The target is an HMA domain-containing protein from Sulfolobus acidocaldarius.

Target sequence: MDEFNKKEINNELRVMRFQVFDVECGNCVYKIKRALATLPDVVDINITPDFDNSKAVVILRYKGNLDKREIEEILKEISEESPYHEYKAVWES

Starting nanobody, numbered sequentially along the chain: DVQLVESGGGLVNPGGSLRLSCAASGRSISTYITGWFRQAPGKEREFVVAILNKVALNDAVSLEGRFTISRDNAKNTVYLQINSLRPEDTAVYYCASTPNLLSWPPPDPSDYDYWGQGTLVTVSS

Computed backbone of the complex, before any changes:
């Protein structure tokens, strides 16, 4: 397979860091952590909340491939199932 | 359907350790949220910790490092390692499991479909 069409399982540990907005309490942190735990090969999730600013920093440790779009889709899904929150990822560039 | 059986409770001195087991039968719970609650005499049932895939789902109390959840999918079993036991940890410990991964509200007993009968942990004072 050529390089740009190939998605291989990578056993090497990788890290992804992003912010999530509309994080207001421990329930938000738990819901986000639970949803992210459904992602393939995620092995650790660290969420550092900043409730005063309704946000949190998320650090994911994972093996294999993980696309930012998968993160955005799962946050959208839990937002649609909650009447109180619209969780949105913001990426460092 | 799914039956959960806890074991490993007992009497332990302060500072001791126990490993509780939750053996599931009837159906694999490898893709379920499975966790532990505890209920001390005269108190409401309290969430301790749950696991989904490889990730522990904790609140702040569980993050103190004394409670470690793990699973062995080959044995269809979830474990709770309790270290540095204190008299305040005395309770009946219940295993609970659900296939509903995105339920709202947060780890509420009503979100869990299957429950064990409990195992008693007593920490001498």
């Amino acid at each position: 397979m050529d390089e740009f069409n190939k998605k291989e399982i990578n056993n090497e540990l990788r890290v992804m860091r992003f912010q999530v907005f509309d994080v207001e309490c421990g329930n938000c942190v738990y819901k986000i952590k639970r949803a992210l735990a459904t992602l393939p090969d995620v092995v650790d999730i660290n969420i550092t909340p900043d409730f005063d600013n309704s946000k949190a920093v998320v650090i994911l440790r994972y093996k294999g491939n993980l696309d930012k779009r998968e993160i955005e889709e799962i946050l959208k899904e839990i937002s649609e199932e909650s009447p109180y929150h619209e969780y949105k990822a913001v990426w460092e560039s | 359907d799914v039956q959960l059986v806890e074991s490993g409770g007992g009497l332990v001195n302060p500072g001791g350790s126990l490993r509780l087991s939750c053996a599931a039968s009837g159906r694999s719970i490898s893709t379920y949220i499975t966790g532990w609650f505890r209920q001390a005499p005269g108190k409401e049932r309290e969430f301790v910790v749950a696991i989904l895939n490889k990730v522990a789902l904790n609140d702040a109390v569980s993050l103190e490092g004394r409670f470690t959840i793990s699973r062995d999918n080959a044995k269809n079993t979830v474990y709770l390692q309790i270290n540095s036991l204190r008299p305040e940890d005395t309770a009946v410990y219940y295993c609970a499991s659900t296939p509903n991964l995105l339920s709202w509200p947060p780890p509420d007993p009503s979100d869990y479909d299957y429950w064990g009968q409990g195992t008693l942990v007593t920490v001498s004072s």

Nothing here is tested at the bench: all structures and all effects on binding are a model's predictions.

Q: The starting nanobody has no reliable pose on the target, so none of its contacts can be named. What does L57I in its CDR2 do in round 1?

A: Predicted affinity decreases. Moving the side chain's branch closer to the backbone leaves the pose uncertain, so there are no contacts to explain the drop. The starting design remains the current lead.

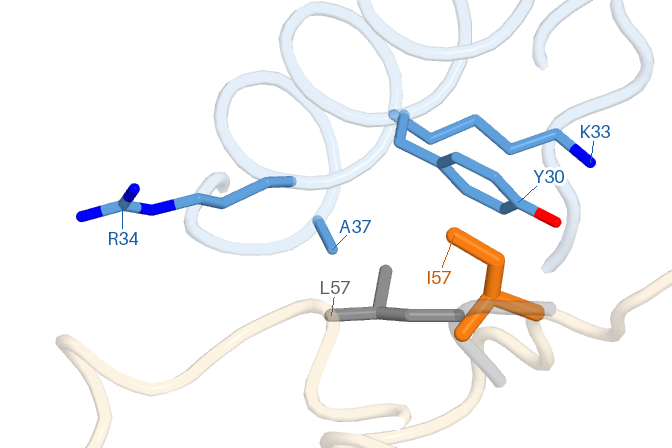
L57I with target residues Y30, K33, R34 and A37, showing the old side chain in gray, the new one in orange and the target's residues in blue. Throughout, dashed lines are the polar contacts of just the one model drawn; a bond that most other predictions lack is treated as absent in the text.

Q: Round 2 pairs L57G in CDR2 with L101D in CDR3, where neither leucine has a known partner. How does the pair fare?

A: It is inferior by the score and is dropped. Two hydrophobic side chains are gone, but with the pose still unsettled, neither loss can be singled out.

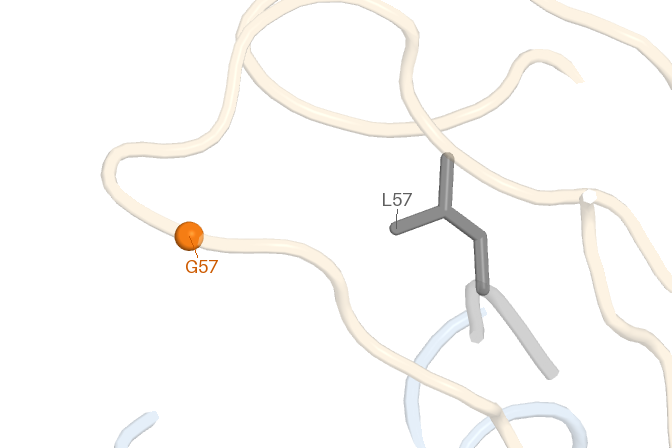
L57G, with the old binder laid onto the new pose and no target residue near enough to draw.

Q: Round 3 makes N53L and V55A, at two CDR2 positions with no established contacts. What is the result?

A: The substitutions are predicted to weaken binding and are not kept. No dependable pose emerges, so the cause is unknown.

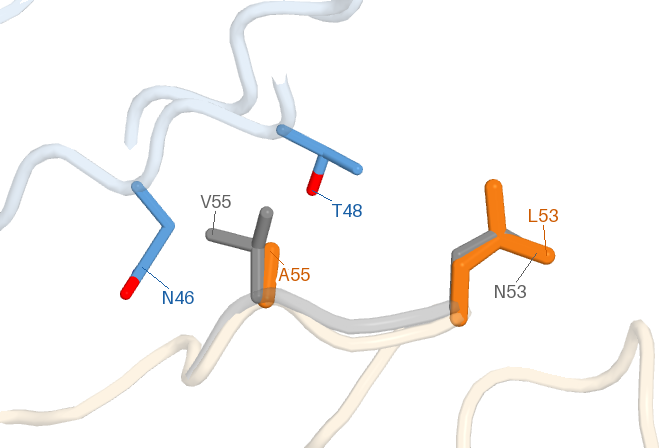
V55A and N53L with target residues N46 and T48, the old binder laid onto the new pose.

Q: Round 4 combines D59N in CDR2 with P105K in CDR3, again without known contacts for the old residues. What happens?

A: Predicted affinity increases, and this variant becomes the current lead. A credible pose appears, with N59 grazing the target's G26 and Y30, and K105 lightly touching its Y30 and K31. Such faint contacts do not explain the gain, and either substitution could be responsible.

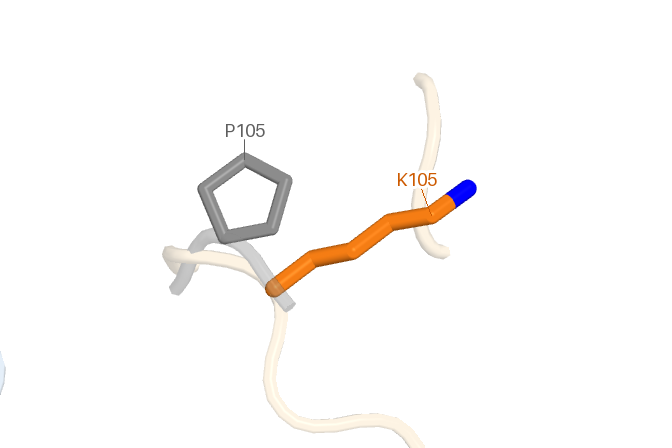
P105K, with no target residue near enough to draw.

Q: In the current lead's CDR3, T98 brushes the target's R34 and D111 forms a salt bridge with it. What follows from T98R and D111G in round 5?

A: The pair is predicted to be severely damaging and is discarded. The pose becomes unreliable. Removing R34's acidic partner while adding a positive charge nearby plausibly turns attraction into repulsion.

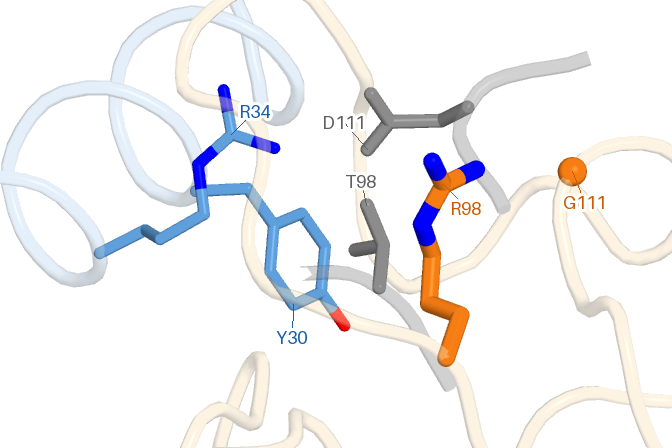
D111G and T98R with target residues Y30 and R34.

Q: In CDR2, L52 rests against the target's A37 and T38, and V55 against its K33, A37 and I45. How do L52S and V55I perform in round 6?

A: This variant is expected to be a much weaker binder, so the current lead stands. The model can no longer place it with confidence. Serine may give up useful nonpolar contact, or isoleucine may crowd a snug site.

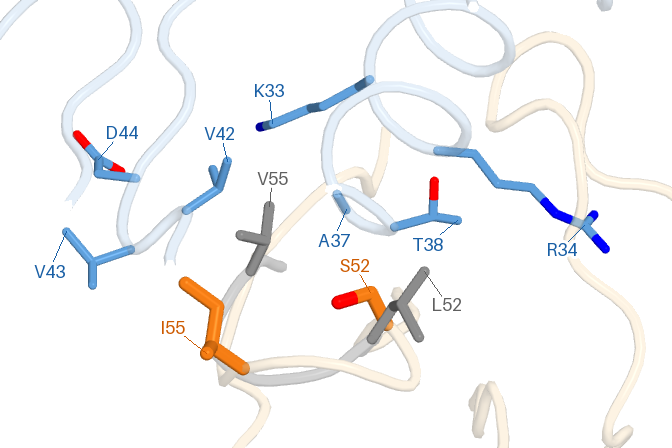
V55I and L52S laid onto the earlier pose, with target residues K33, R34, A37, T38, V42, V43 and D44.

Q: The binder's N59 skims the target's G26 and Y30, while P107 in CDR3 lies against Y30. What do N59F and P107S bring in round 7?

A: Predicted affinity decreases, and neither is carried forward. The pose is again uncertain. Proline rings often sit well against aromatic side chains, so serine may be a poor substitute, though the bulk of phenylalanine could also be at fault.

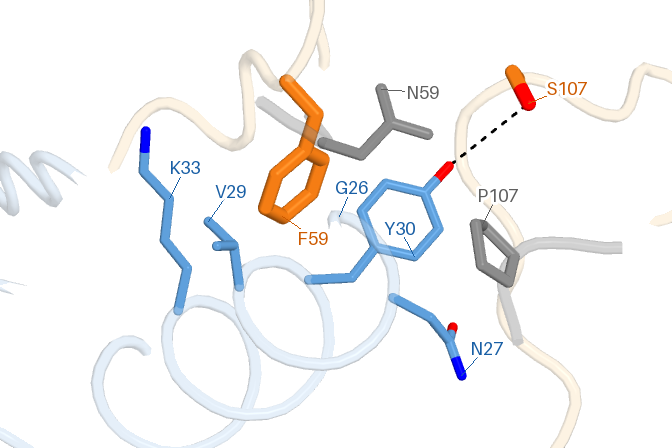
N59F and P107S with target residues G26, N27, V29, Y30 and K33.

Q: K54 in CDR2 makes only slight contact with the target's V43. What is the effect of K54T in round 8?

A: It is inferior by the score, and the current lead keeps its lysine. The variant has no trustworthy pose, which the loss of so light a contact hardly explains.

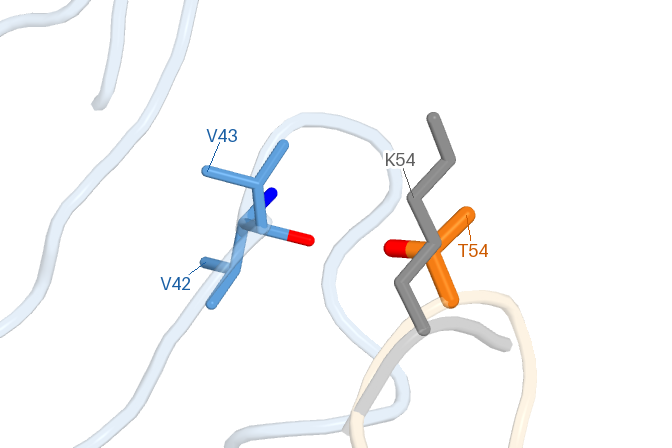
K54T with target residues V42 and V43.

Q: N58 in CDR2 grazes the target's Y30 and K33, and P106 in CDR3 grazes its N27. How does round 9, with N58D and P106A, turn out?

A: The pair is predicted to strengthen binding and enters the current lead. D58 forms a salt bridge with K33, and A106 settles against N27, although the binder's L101 loses a backbone hydrogen bond to the target's R34. The new charge pair is a likely contributor, but the closer fit at N27 may help too.

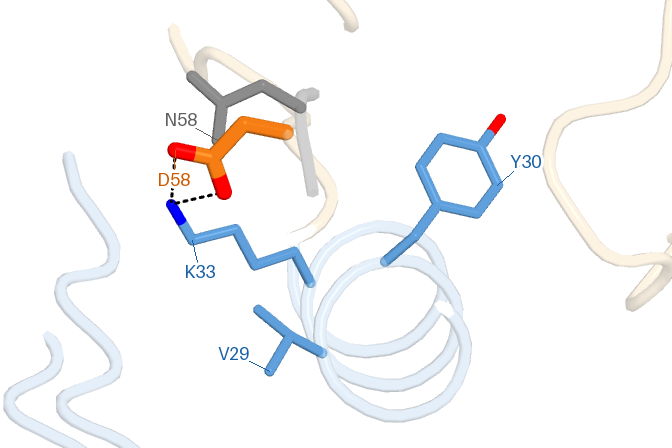
N58D with target residues V29, Y30 and K33.

Q: The binder's V55 now sits against the target's A37 and I45. What does V55P do in round 10?

A: Predicted affinity decreases sharply, so valine stays. No reliable pose remains. Proline restricts the backbone and lacks an amide hydrogen, which may distort CDR2. The earlier variants with alanine or isoleucine here also lost ground, consistent with a close fit for valine, though each carried a second substitution.

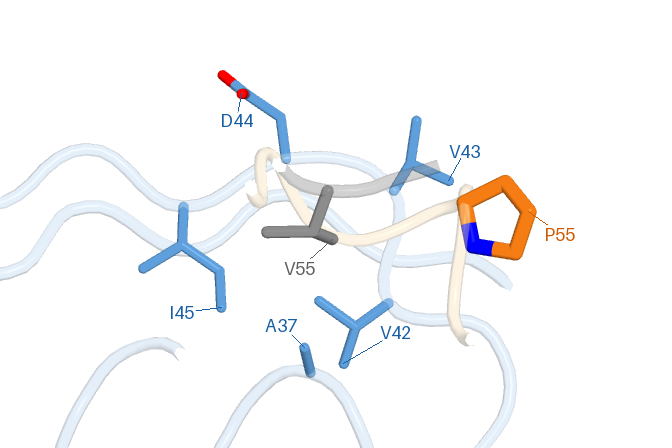
V55P laid onto the earlier pose, with target residues A37, V42, V43, D44 and I45.

Q: Y112 in CDR3 lightly touches the target's Y30. How does Y112I fare in round 11?

A: It is predicted to be damaging and is set aside. I112 makes no lasting contact with the target. The binder's L101 regains its backbone hydrogen bond to R34, but three other contacts go: L52 with the target's T38, W104 with its E81, and the salt bridge from D111 to R34. The tyrosine may therefore help position CDR3 as well as touch the target.

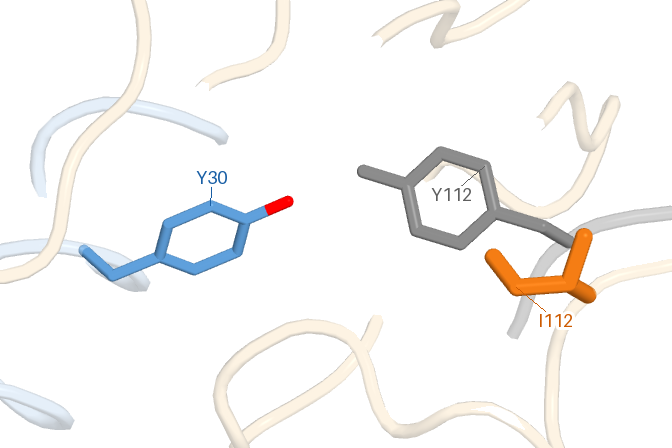
Y112I with target residue Y30.

Q: In the current lead, the binder's K54 lies near another positive charge, the target's K63. What happens when round 12 makes K54T on this background?

A: The substitution is predicted to be advantageous and is carried forward. T54 hydrogen-bonds to the backbone of the target's V43. The binder's A56 gains a backbone hydrogen bond to K33, while its N53 loses a hydrogen bond to the backbone of A37.

Trading repulsion for a hydrogen bond probably explains the gain. The same substitution lost in round 8, before N58D and P106A, so its value appears to depend on how the rest of the binder is seated.

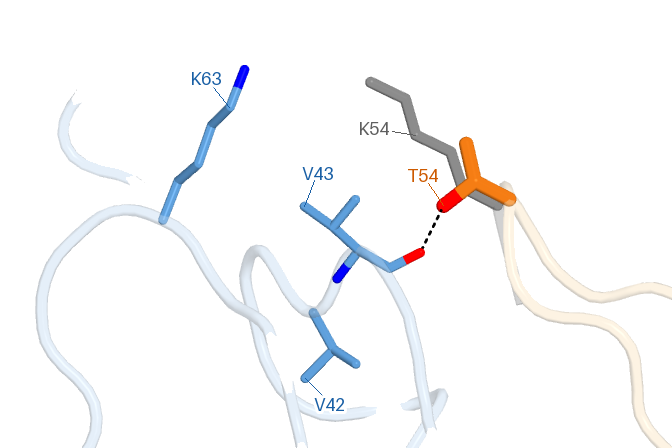
K54T with target residues V42, V43 and K63.

Q: The binder's D58 holds a salt bridge to the target's K33, and S103 in CDR3 makes a backbone hydrogen bond to R34. What comes of D58R and S103Y in round 13?

A: They are predicted to weaken binding greatly, and the current lead is unchanged. The pose is no longer dependable. Arginine would face a like charge at K33, and tyrosine may be too large so close to the target's helix, but their effects cannot be separated.

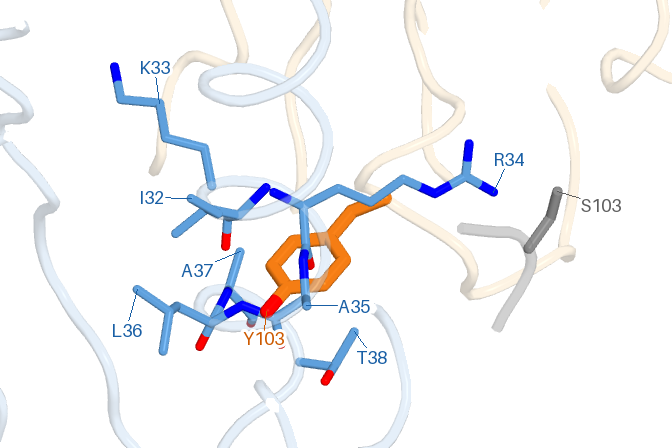
S103Y laid onto the earlier pose, with target residues I32, K33, R34, A35, L36, A37 and T38.

Q: The binder's I33, in CDR1, leans on the target's R34, which D111 only brushes in the current lead. What do I33H and D111I do in round 14?

A: The variant is far inferior by the score and is not kept. The binder shifts: H33 lies against the target's Y30, I111 finds no stable partner, and A56 loses its backbone hydrogen bond to K33. As in round 5, two neighbors of R34 change together, suggesting that the fit around this arginine helps set the pose.

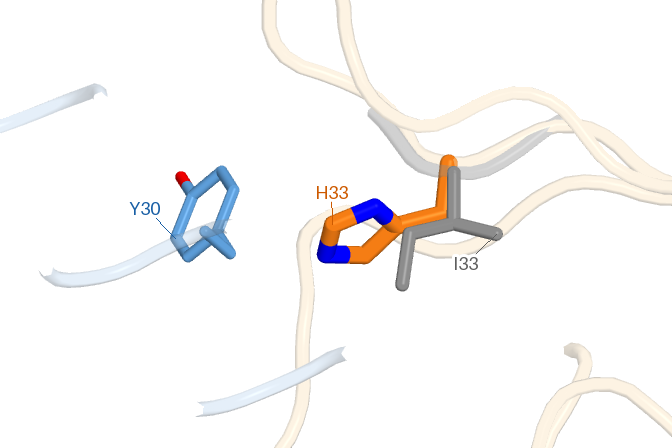
I33H with target residue Y30, the old binder laid onto the new pose.

Q: A56 in CDR2 makes a backbone hydrogen bond to the target's K33, and L101 in CDR3 skims its R34 and T38. How do A56R and L101V perform in round 15?

A: The result is expected to be a stronger binder and becomes the current lead. R56 only grazes K33, and V101 keeps the light contacts of leucine. The gains lie elsewhere: the binder's V55 now meets the target's V42, and both L102 and W104 rest on T38. The loops may be settling more closely, though neither substitution can be credited alone.

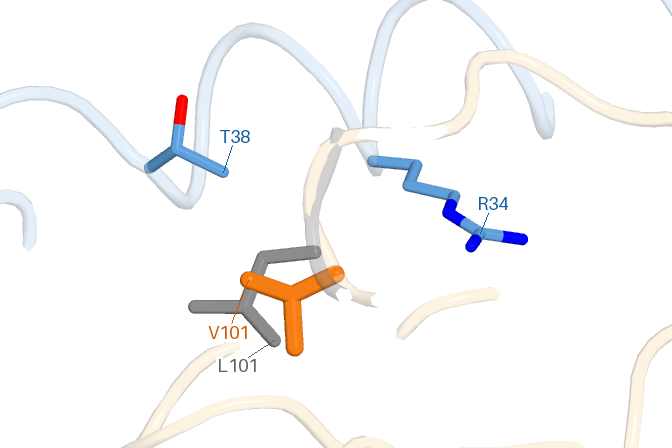
L101V with target residues R34 and T38.

Q: The binder's D58 still forms its salt bridge with the target's K33. What does D58S do in round 16?

A: Predicted affinity decreases steeply, and aspartate is retained. The serine variant has no reliable pose. Serine is shorter and uncharged, so the lost salt bridge is the likely cause. This fits the gain when aspartate replaced asparagine in round 9 and the loss with arginine in round 13, though both came with a second substitution.

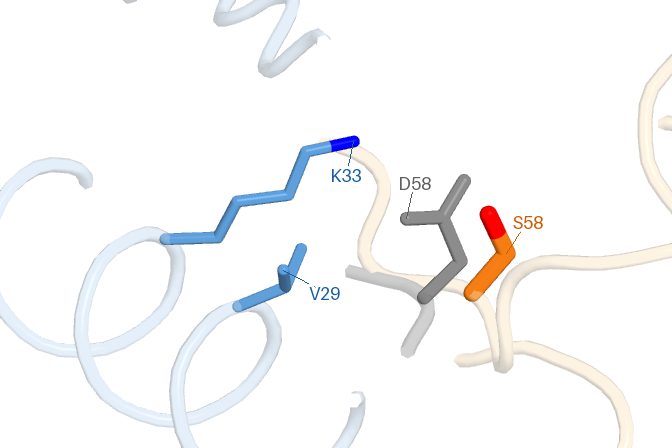
D58S laid onto the earlier pose, with target residues V29 and K33.

The best design overall comes from round 15 and carries K54T, A56R, N58D, D59N, L101V, P105K and P106A. It is expected to be a far stronger binder than the starting nanobody, and its interface is modelled with confidence.

Final sequence: DVQLVESGGGLVNPGGSLRLSCAASGRSISTYITGWFRQAPGKEREFVVAILNTVRLDNAVSLEGRFTISRDNAKNTVYLQINSLRPEDTAVYYCASTPNVLSWKAPDPSDYDYWGQGTLVTVSS

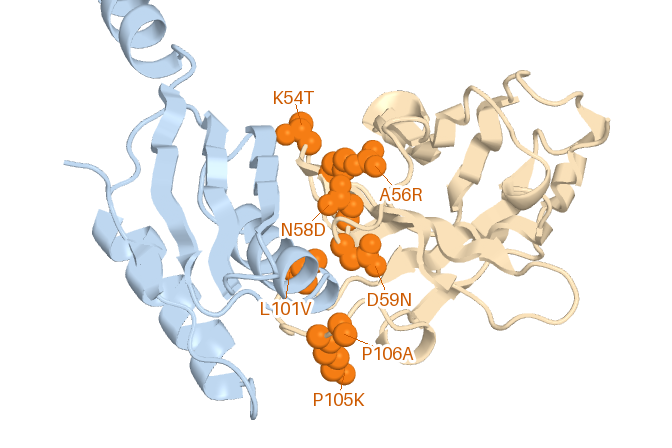
The whole final complex, with the target in pale blue, the binder in pale orange and the side chains that differ from the start as orange spheres.

The predictions favor a binder that covers the target's helical face around Y30, K33 and R34 and answers its positive charges with acids. The clearest case is D58 opposite K33. D111 pairs with R34, which also takes backbone hydrogen bonds from the binder's N100 and S103 and contact from its I33. The target's Y30 is surrounded by the binder's F47, L57 and P107, with a hydrogen bond from Y112.

Hydrophobic side chains of fitting size supply much of the rest. The binder's V55 meets the target's A37, V42 and I45, L52 meets A37, and L102 meets T38. W104 spans the target's R34, A35, T38, I74, E77, I78 and E81, although no substitution tests it. At the edges, small residues suit the final pose, with T54 bonding to the target's V43 backbone and A106 against its N27.

The predictions disfavor removing the acid at binder position 58, putting proline at 55 or replacing the tyrosine at 112 with isoleucine. Less certainly, since the evidence comes from paired substitutions, they also disfavor losing D111 or adding positive charge at 98, beside the target's R34.